Nanobody substitutions against a bacterial HPr protein

The target is an HPr family phosphocarrier protein from bacteria.

Target sequence: MPVSESVHQSHTRVVEIANEFGLHIRPASVFVKVASEYDSDLIVEKDGNEVAGKSIFGLMSLEAARGSKLHLTARGNDAVDMLERLVSLVECQFQEEA

Starting nanobody, numbered sequentially along the chain: EVQLQASGGGLVQAGGSLRLSCAASRSLSDLFFVGWYRQAPGKQRELVASIFSGDDTIYPDSVKGRFAISRDNAENTVYLQMNSLKPEDTAVYYCNTLDFDLREFWGQGTQVTVSS

Here is the predicted structure of the unmutated complex.
């Protein structure tokens, strides 16, 4: 199985923030905690501004309010698995239940 | 499991200063994040200052340059220095924290009133 090419390939997902207060400290912290369970690199982009997706400070600096669209780009062996978890997390508005 | 006591509020004239204190019942080294929020009547609670375990801070533009958050690990206390106060800063101020398991704890509020 030619896994090496998929490891170097970037994968992108677009999500919309639905939380009333946007991507504030608790959602940002939960996002980073989940992302940090994976080895892949993660970049989060909003309106042309890119930040490290495993940085709470970076995520907070995006000032992503309710209705903001975030582009999640990941690269690594577990990139697709990470993105699927993160998309699900955003879509459930950062509920702590699995 | 973490108790927070906010104090230091009061009445102050516009242009004045106050320092709020948030005393924690546990070592600040057990806490990932400590933040100050405020809520005026009929409005939603909003963040005004935060400090992380690595000493990074975040301020919204409305208070940047006027408010400063700091901590004293020996006293298990986080401070909010509020300078150049405006009537718009009138609110109940709350501190909160996240521990490293992302459990959130809130203190009781302290009233800040800025008269014009």
């Amino acid at each position: 199985m030619p896994v090496s090419e998929s490891v170097h390939q970037s994968h992108t997902r677009v999500v919309e923030i639905a939380n009333e207060f946007g991507l504030h400290i608790r959602p940002a912290s939960v996002f980073v905690k989940v992302a940090s369970e994976y080895d892949s690199d993660l970049i989060v982009e909003k309106d042309g501004n890119e930040v490290a997706g495993k940085s709470i400070f970076g995520l907070m600096s995006l000032e992503a309010a309710r209705g903001s669209k975030l582009h999640l780009t990941a690269r690594g062996n577990d990139a697709v698995d990470m993105l699927e978890r993160l998309v699900s997390l955003v879509e459930c508005q950062f509920q702590e239940e699995a | 499991e973490v108790q927070l006591q906010a104090s230091g509020g009061g009445l102050v004239q516009a242009g004045g200063s106050l320092r709020l204190s948030c005393a924690a019942s546990r070592s600040l080294s057990d806490l990932f994040f400590v933040g100050w929020y405020r809520q005026a009547p009929g409005k939603q609670r909003e963040l005004v200052a935060s400090i992380f375990s690595g000493d990074d801070t975040i301020y919204p533009d409305s208070v940047k340059g006027r408010f400063a958050i700091s901590r004293d690990n020996a006293e298990n206390t986080v401070y909010l220095q509020m300078n150049s106060l405006k009537p718009e800063d009138t609110a109940v101020y709350y501190c909160n924290t996240l521990d490293f398991d992302l459990r959130e704890f809130w203190g009781q509020g302290t009233q800040v009133t800025v008269s014009s």

Every structure here is a computed model, and every binding outcome is a prediction from those models rather than a measurement.

Trial 1. With tyrosine in place of Phe32 in the binder's CDR1, predicted binding is greatly improved. The phenylalanine packs against target Ile56, whereas the tyrosine only grazes Ile25, Ser29 and Ile56. The new contacts lie in the binder's framework: Tyr37 meets target His24, Gln44 hydrogen-bonds to the backbone of Arg66, and Arg45 takes over from Gln44 against Phe21. Although binder Leu102 loses target Lys33, the added hydroxyl seems to favor a better overall seating. This variant becomes the working design.

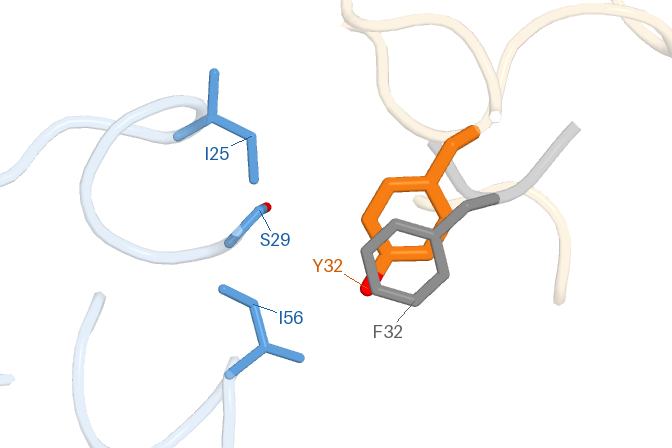
Tyrosine in place of Phe32 near target Ile25, Ser29 and Ile56, with the old side chain gray, the new one orange and target residues blue. Dashes in these pictures mark polar contacts in a single prediction; the text follows the consensus of the predictions, so the two can differ.

Trial 2. Proline in place of Asp56 in CDR2 is predicted to make the nanobody bind much worse. The aspartate lies against target Phe57, but the variant has no reliable docking position. Proline restricts the backbone and removes its amide hydrogen, which this loop may not tolerate. Asp56 stays.

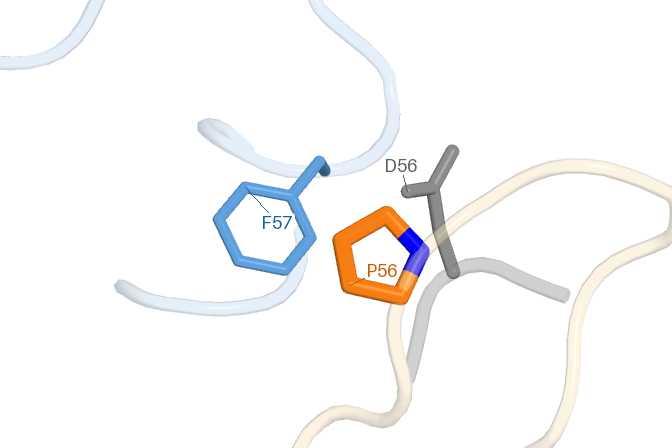
Proline in place of Asp56, with target Phe57.

Trial 3. With arginine in place of Leu102 in CDR3, modeled engagement with the target fades sharply. Leucine rests on target Ser29 and Val30, while the arginine variant cannot be placed with confidence. A long, positively charged side chain is probably a poor match for a helical patch with Lys33 nearby. The working design keeps leucine.

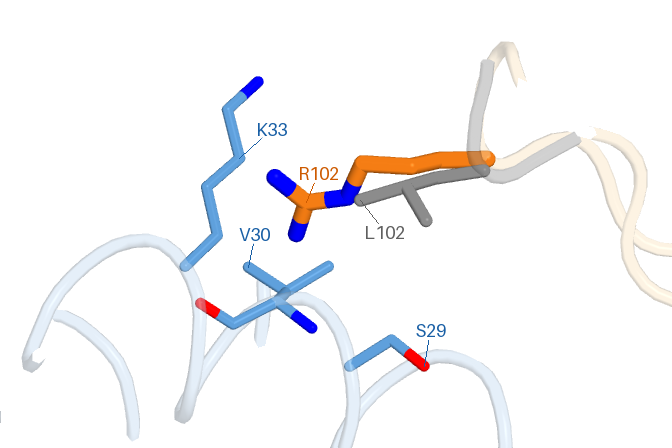
Arginine in place of Leu102, laid onto the earlier design's pose, with target Ser29, Val30 and Lys33.

Trial 4. Predicted binding improves with leucine in place of Ser29 in CDR1, together with alanine in place of Asp56 and leucine in place of Ile58 in CDR2. Binder position 29 makes no lasting contact before or after. Ala56 keeps the contact with target Phe57, and Leu58 keeps Met60 but gives up Phe57. Removing a charge beside an aromatic ring could help, though no substitution can be credited individually. All three enter the working design.

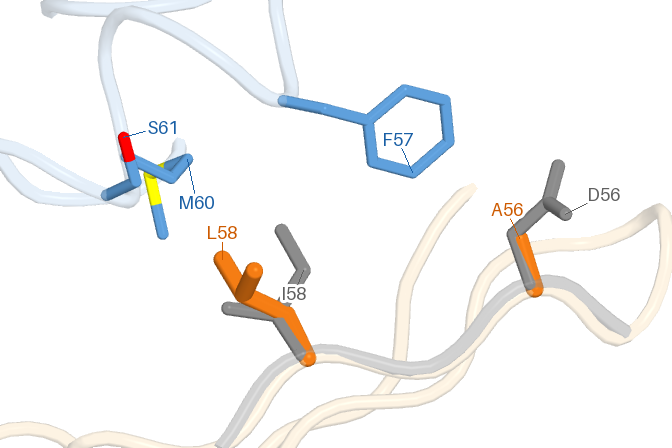
Leucine in place of Ile58 and alanine in place of Asp56, with target Phe57, Met60 and Ser61.

Trial 5. Histidine in place of Glu104 in CDR3 should, by prediction, make binding much weaker. The glutamate hydrogen-bonds to target His24 and lies against Arg26, a natural setting for a carboxylate. Histidine is shorter and lacks the negative charge, which may be why no convincing complex emerges. Glu104 is retained.

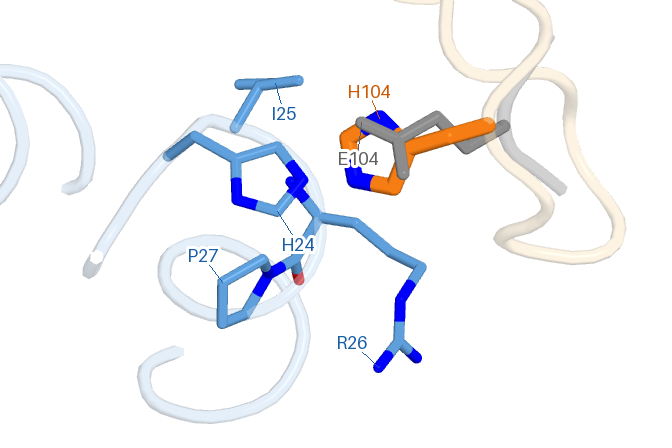
Histidine in place of Glu104, laid onto the earlier design's pose, with target His24, Ile25, Arg26 and Pro27.

Trial 6. With phenylalanine in place of Tyr32 and tryptophan in place of Phe33 in CDR1, plus isoleucine in place of Asn96 in CDR3, predicted engagement falls steeply. Phe32 returns to target Ile56, Trp33 keeps Ile25 but loses Met60, and Ile96 lacks the asparagine's light contact with His24 and Ile25. Binder Gln44 also loses its bond to the Arg66 backbone, and binder Trp106 leaves Phe21. Undoing the first trial's substitution plausibly contributes, but the effects cannot be separated. None is kept.

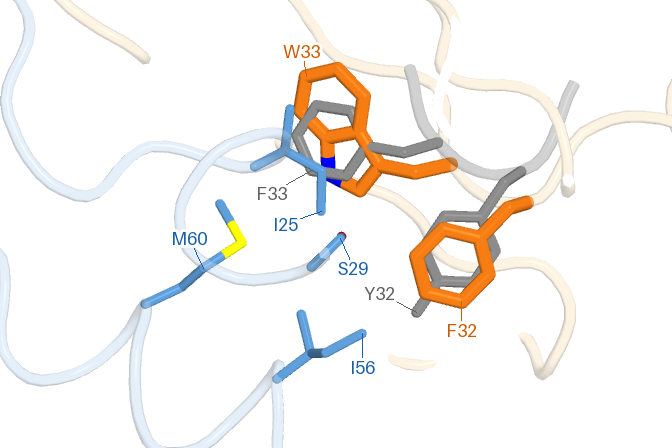
Tryptophan in place of Phe33 and phenylalanine in place of Tyr32, with target Ile25, Ser29, Ile56 and Met60.

Trial 7. Computed binding is greatly reduced with tyrosine in place of Phe52 in CDR2. The phenylalanine sits among target Ile25, Ile56 and Phe57, and the variant finds no dependable pose. This nonpolar cluster probably offers a hydroxyl neither room nor a partner. The working design is unchanged.

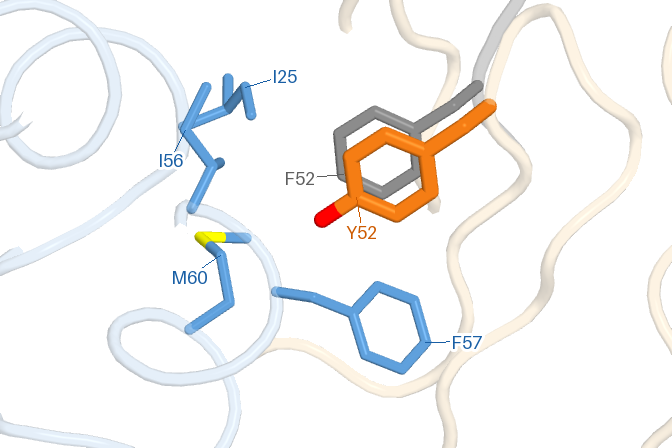
Tyrosine in place of Phe52, with target Ile25, Ile56, Phe57 and Met60.

Trial 8. Tyrosine in place of Phe33 in CDR1 is predicted to make the nanobody bind better. The ring stays on target Ile25 and loses Met60, while binder Leu102 regains target Lys33. No hydrogen bond from the new hydroxyl to the target appears, so the contacts explain the gain only in part. Tyr33 joins the working design.

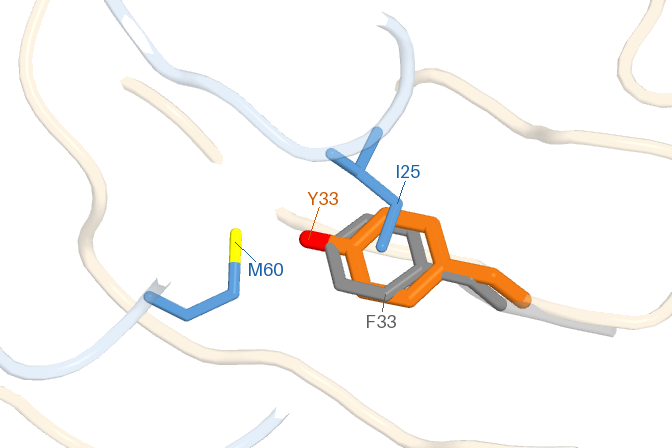
Tyrosine in place of Phe33, with target Ile25 and Met60.

Trial 9. With serine in place of Tyr33, engagement is expected to weaken greatly. Serine still touches target Ile25, and binder Tyr32 now packs against Ile56, so lost partners do not explain the drop. Presumably a hydroxyl alone cannot fill the space that the ring occupies. Tyr33 stays.

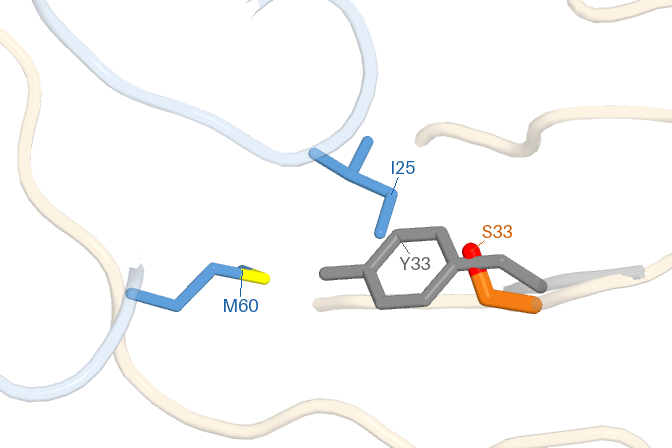
Serine in place of Tyr33, with target Ile25 and Met60.

Trial 10. Predicted binding drops a long way with arginine in place of Phe52. Where the ring packs against target Ile25, Ile56 and Phe57, arginine holds no consistent contact. Binder Tyr37 also loses a hydrogen bond to the Ile25 backbone, and Leu102 loses Lys33. As with tyrosine, a polar group seems unwelcome in this cluster, so Phe52 remains.

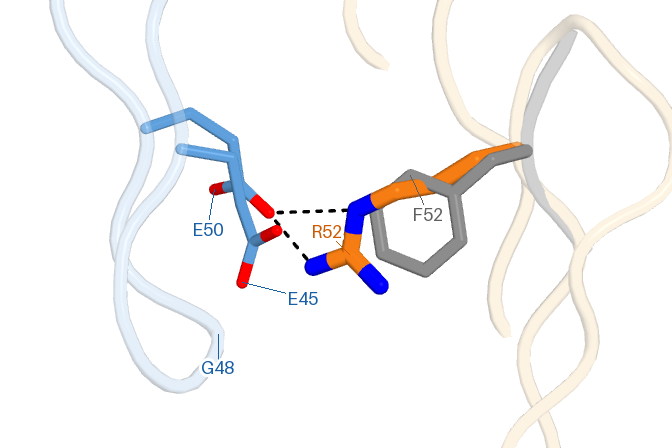
Arginine in place of Phe52, with the old binder laid onto the new pose and target Glu45, Gly48 and Glu50 drawn.

Trial 11. Proline in place of Glu104 makes the nanobody a much poorer binder in the models. The glutamate's contacts with target His24 and Arg26 give way to an uncertain pose. Proline cannot supply the side-chain hydrogen bond and may also distort CDR3. It is discarded.

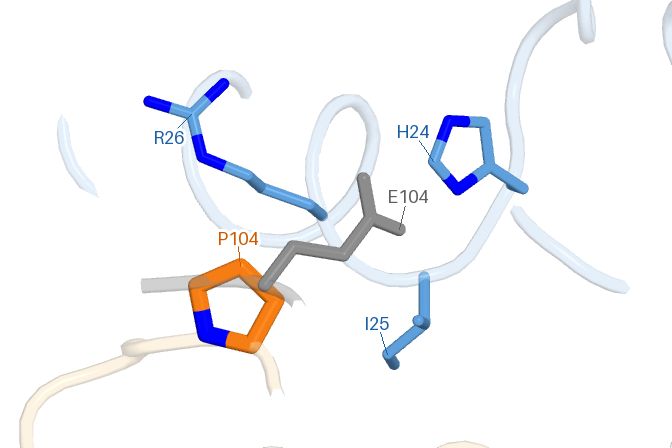
Proline in place of Glu104, with target His24, Ile25 and Arg26.

Trial 12. With aspartate in place of Glu104, predicted engagement declines sharply. Aspartate keeps the charge and the contact with target Arg26, but loses the hydrogen bond to His24. Being one methylene shorter, it probably cannot reach, which suggests that charge alone is insufficient. The working design keeps glutamate.

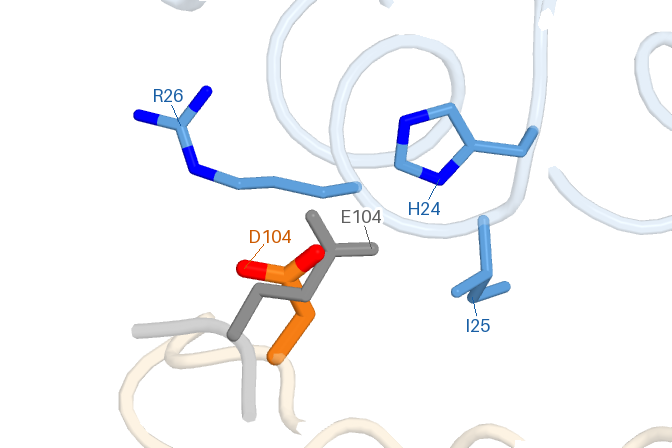
Aspartate in place of Glu104, with target His24, Ile25 and Arg26.

Trial 13. Modeled binding is much reduced with leucine in place of Glu104. Leucine lies against target Arg26 but cannot hydrogen-bond to His24. Binder Leu102 gains a backbone hydrogen bond with Arg26 while losing Val30, and binder Tyr37 and Gln44 lose their bonds to the target backbone. The glutamate therefore seems to help position the wider interface, and it stays.

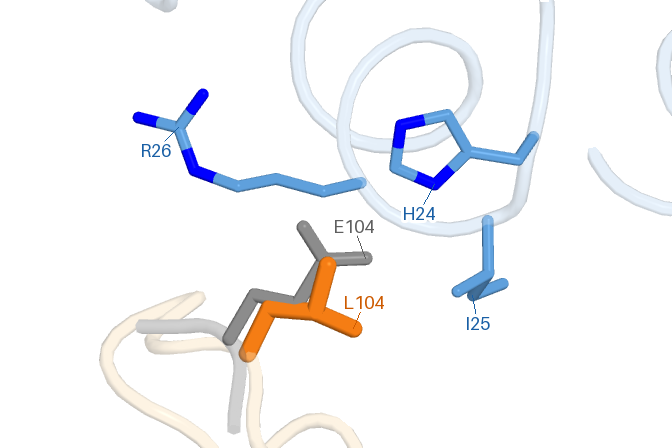
Leucine in place of Glu104, with target His24, Ile25 and Arg26.

Trial 14. Glycine in place of Leu102 is expected to make the nanobody bind far less well. Leucine now spans target Ser29, Val30 and Lys33, and without it the docking is poorly defined. Glycine removes that packing surface and may loosen the loop as well. Leu102 is retained.

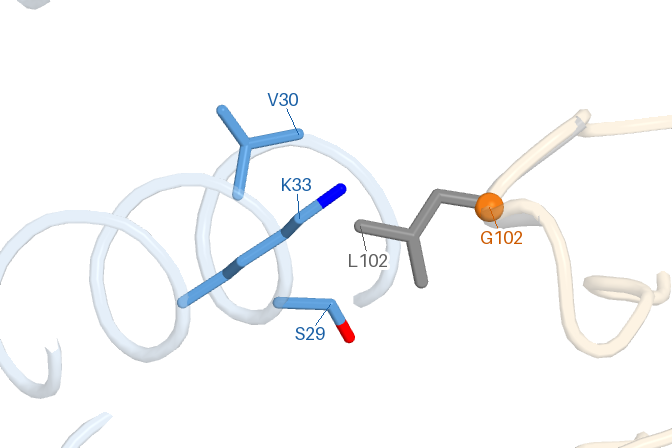
Glycine in place of Leu102, laid onto the earlier design's pose, with target Ser29, Val30 and Lys33.

Trial 15. With asparagine in place of Leu98 in CDR3, computed engagement fades markedly. Leucine packs against target Ile25 and Arg26, while the variant yields no trustworthy arrangement. The two side chains are similar in size, so polarity is the likelier problem. The substitution is dropped.

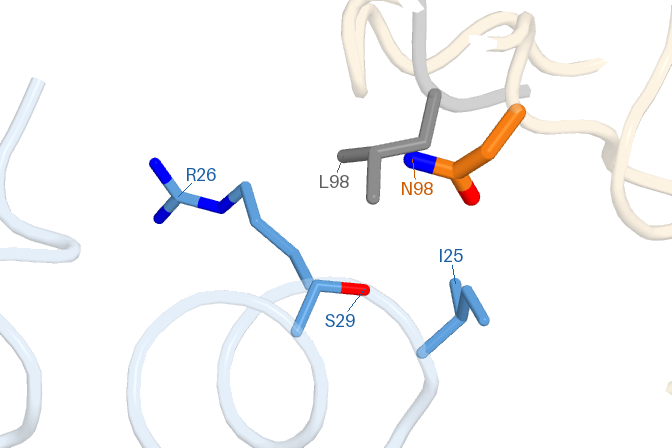
Asparagine in place of Leu98, with target Ile25, Arg26 and Ser29.

Trial 16. With arginine in place of Leu102, now on the updated working design, predicted binding is again greatly reduced. This time arginine touches target Ser29 and Lys33 but misses Val30. Binder Tyr32 gains Ile56, and Leu58 gains Phe57 and Ser61. However, binder Phe52 leaves Ile25, and Tyr37 and Gln44 lose their hydrogen bonds to the target backbone. Unfavorable charge beside Lys33 may be shifting the whole binder. Leucine stays.

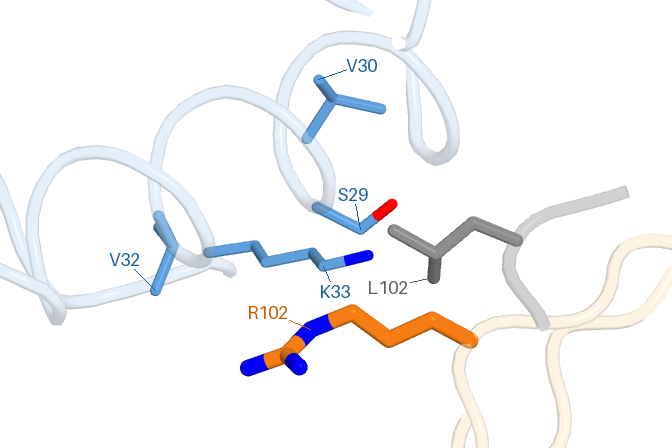
Arginine in place of Leu102, with target Ser29, Val30, Val32 and Lys33.

The best design is the one from trial 8, carrying Leu29, Tyr32, Tyr33, Ala56 and Leu58. It has a confidently modeled interface and is predicted to bind far better than the starting nanobody.

Final sequence: EVQLQASGGGLVQAGGSLRLSCAASRSLLDLYYVGWYRQAPGKQRELVASIFSGDATLYPDSVKGRFAISRDNAENTVYLQMNSLKPEDTAVYYCNTLDFDLREFWGQGTQVTVSS

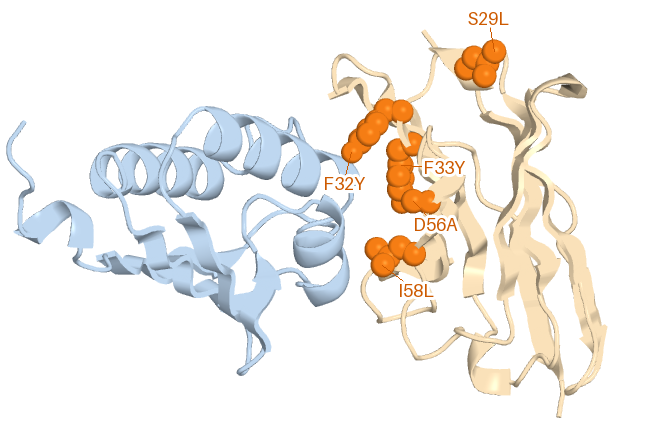
The whole final complex, with the target pale blue, the binder pale orange and side chains that differ from the start as orange spheres.

Against this target, the predictions favor nonpolar cover for Ile25, Ile56, Phe57 and Met60. On the binder, that means phenylalanine at 52, leucine at 98 and an aromatic ring at 33, with tyrosine the best tried. Leu47, Ala56 and Leu58 complete the patch, though their individual value is untested. Tyrosine is also preferred at 32, despite its slight direct contact.

In CDR3, the models favor leucine at 102 against target Ser29, Val30 and Lys33, and glutamate at 104, which has both the charge to suit Arg26 and the reach to bond with His24. The framework takes part too: binder Tyr37 and Gln44 hydrogen-bond to the backbone of target Ile25 and Arg66, respectively, while Arg45 and Trp106 cover Phe21.

The predictions argue against polar or charged groups at binder positions 52, 98 and 102, much smaller residues at 33 and 102, proline at 56, and every tested replacement of Glu104.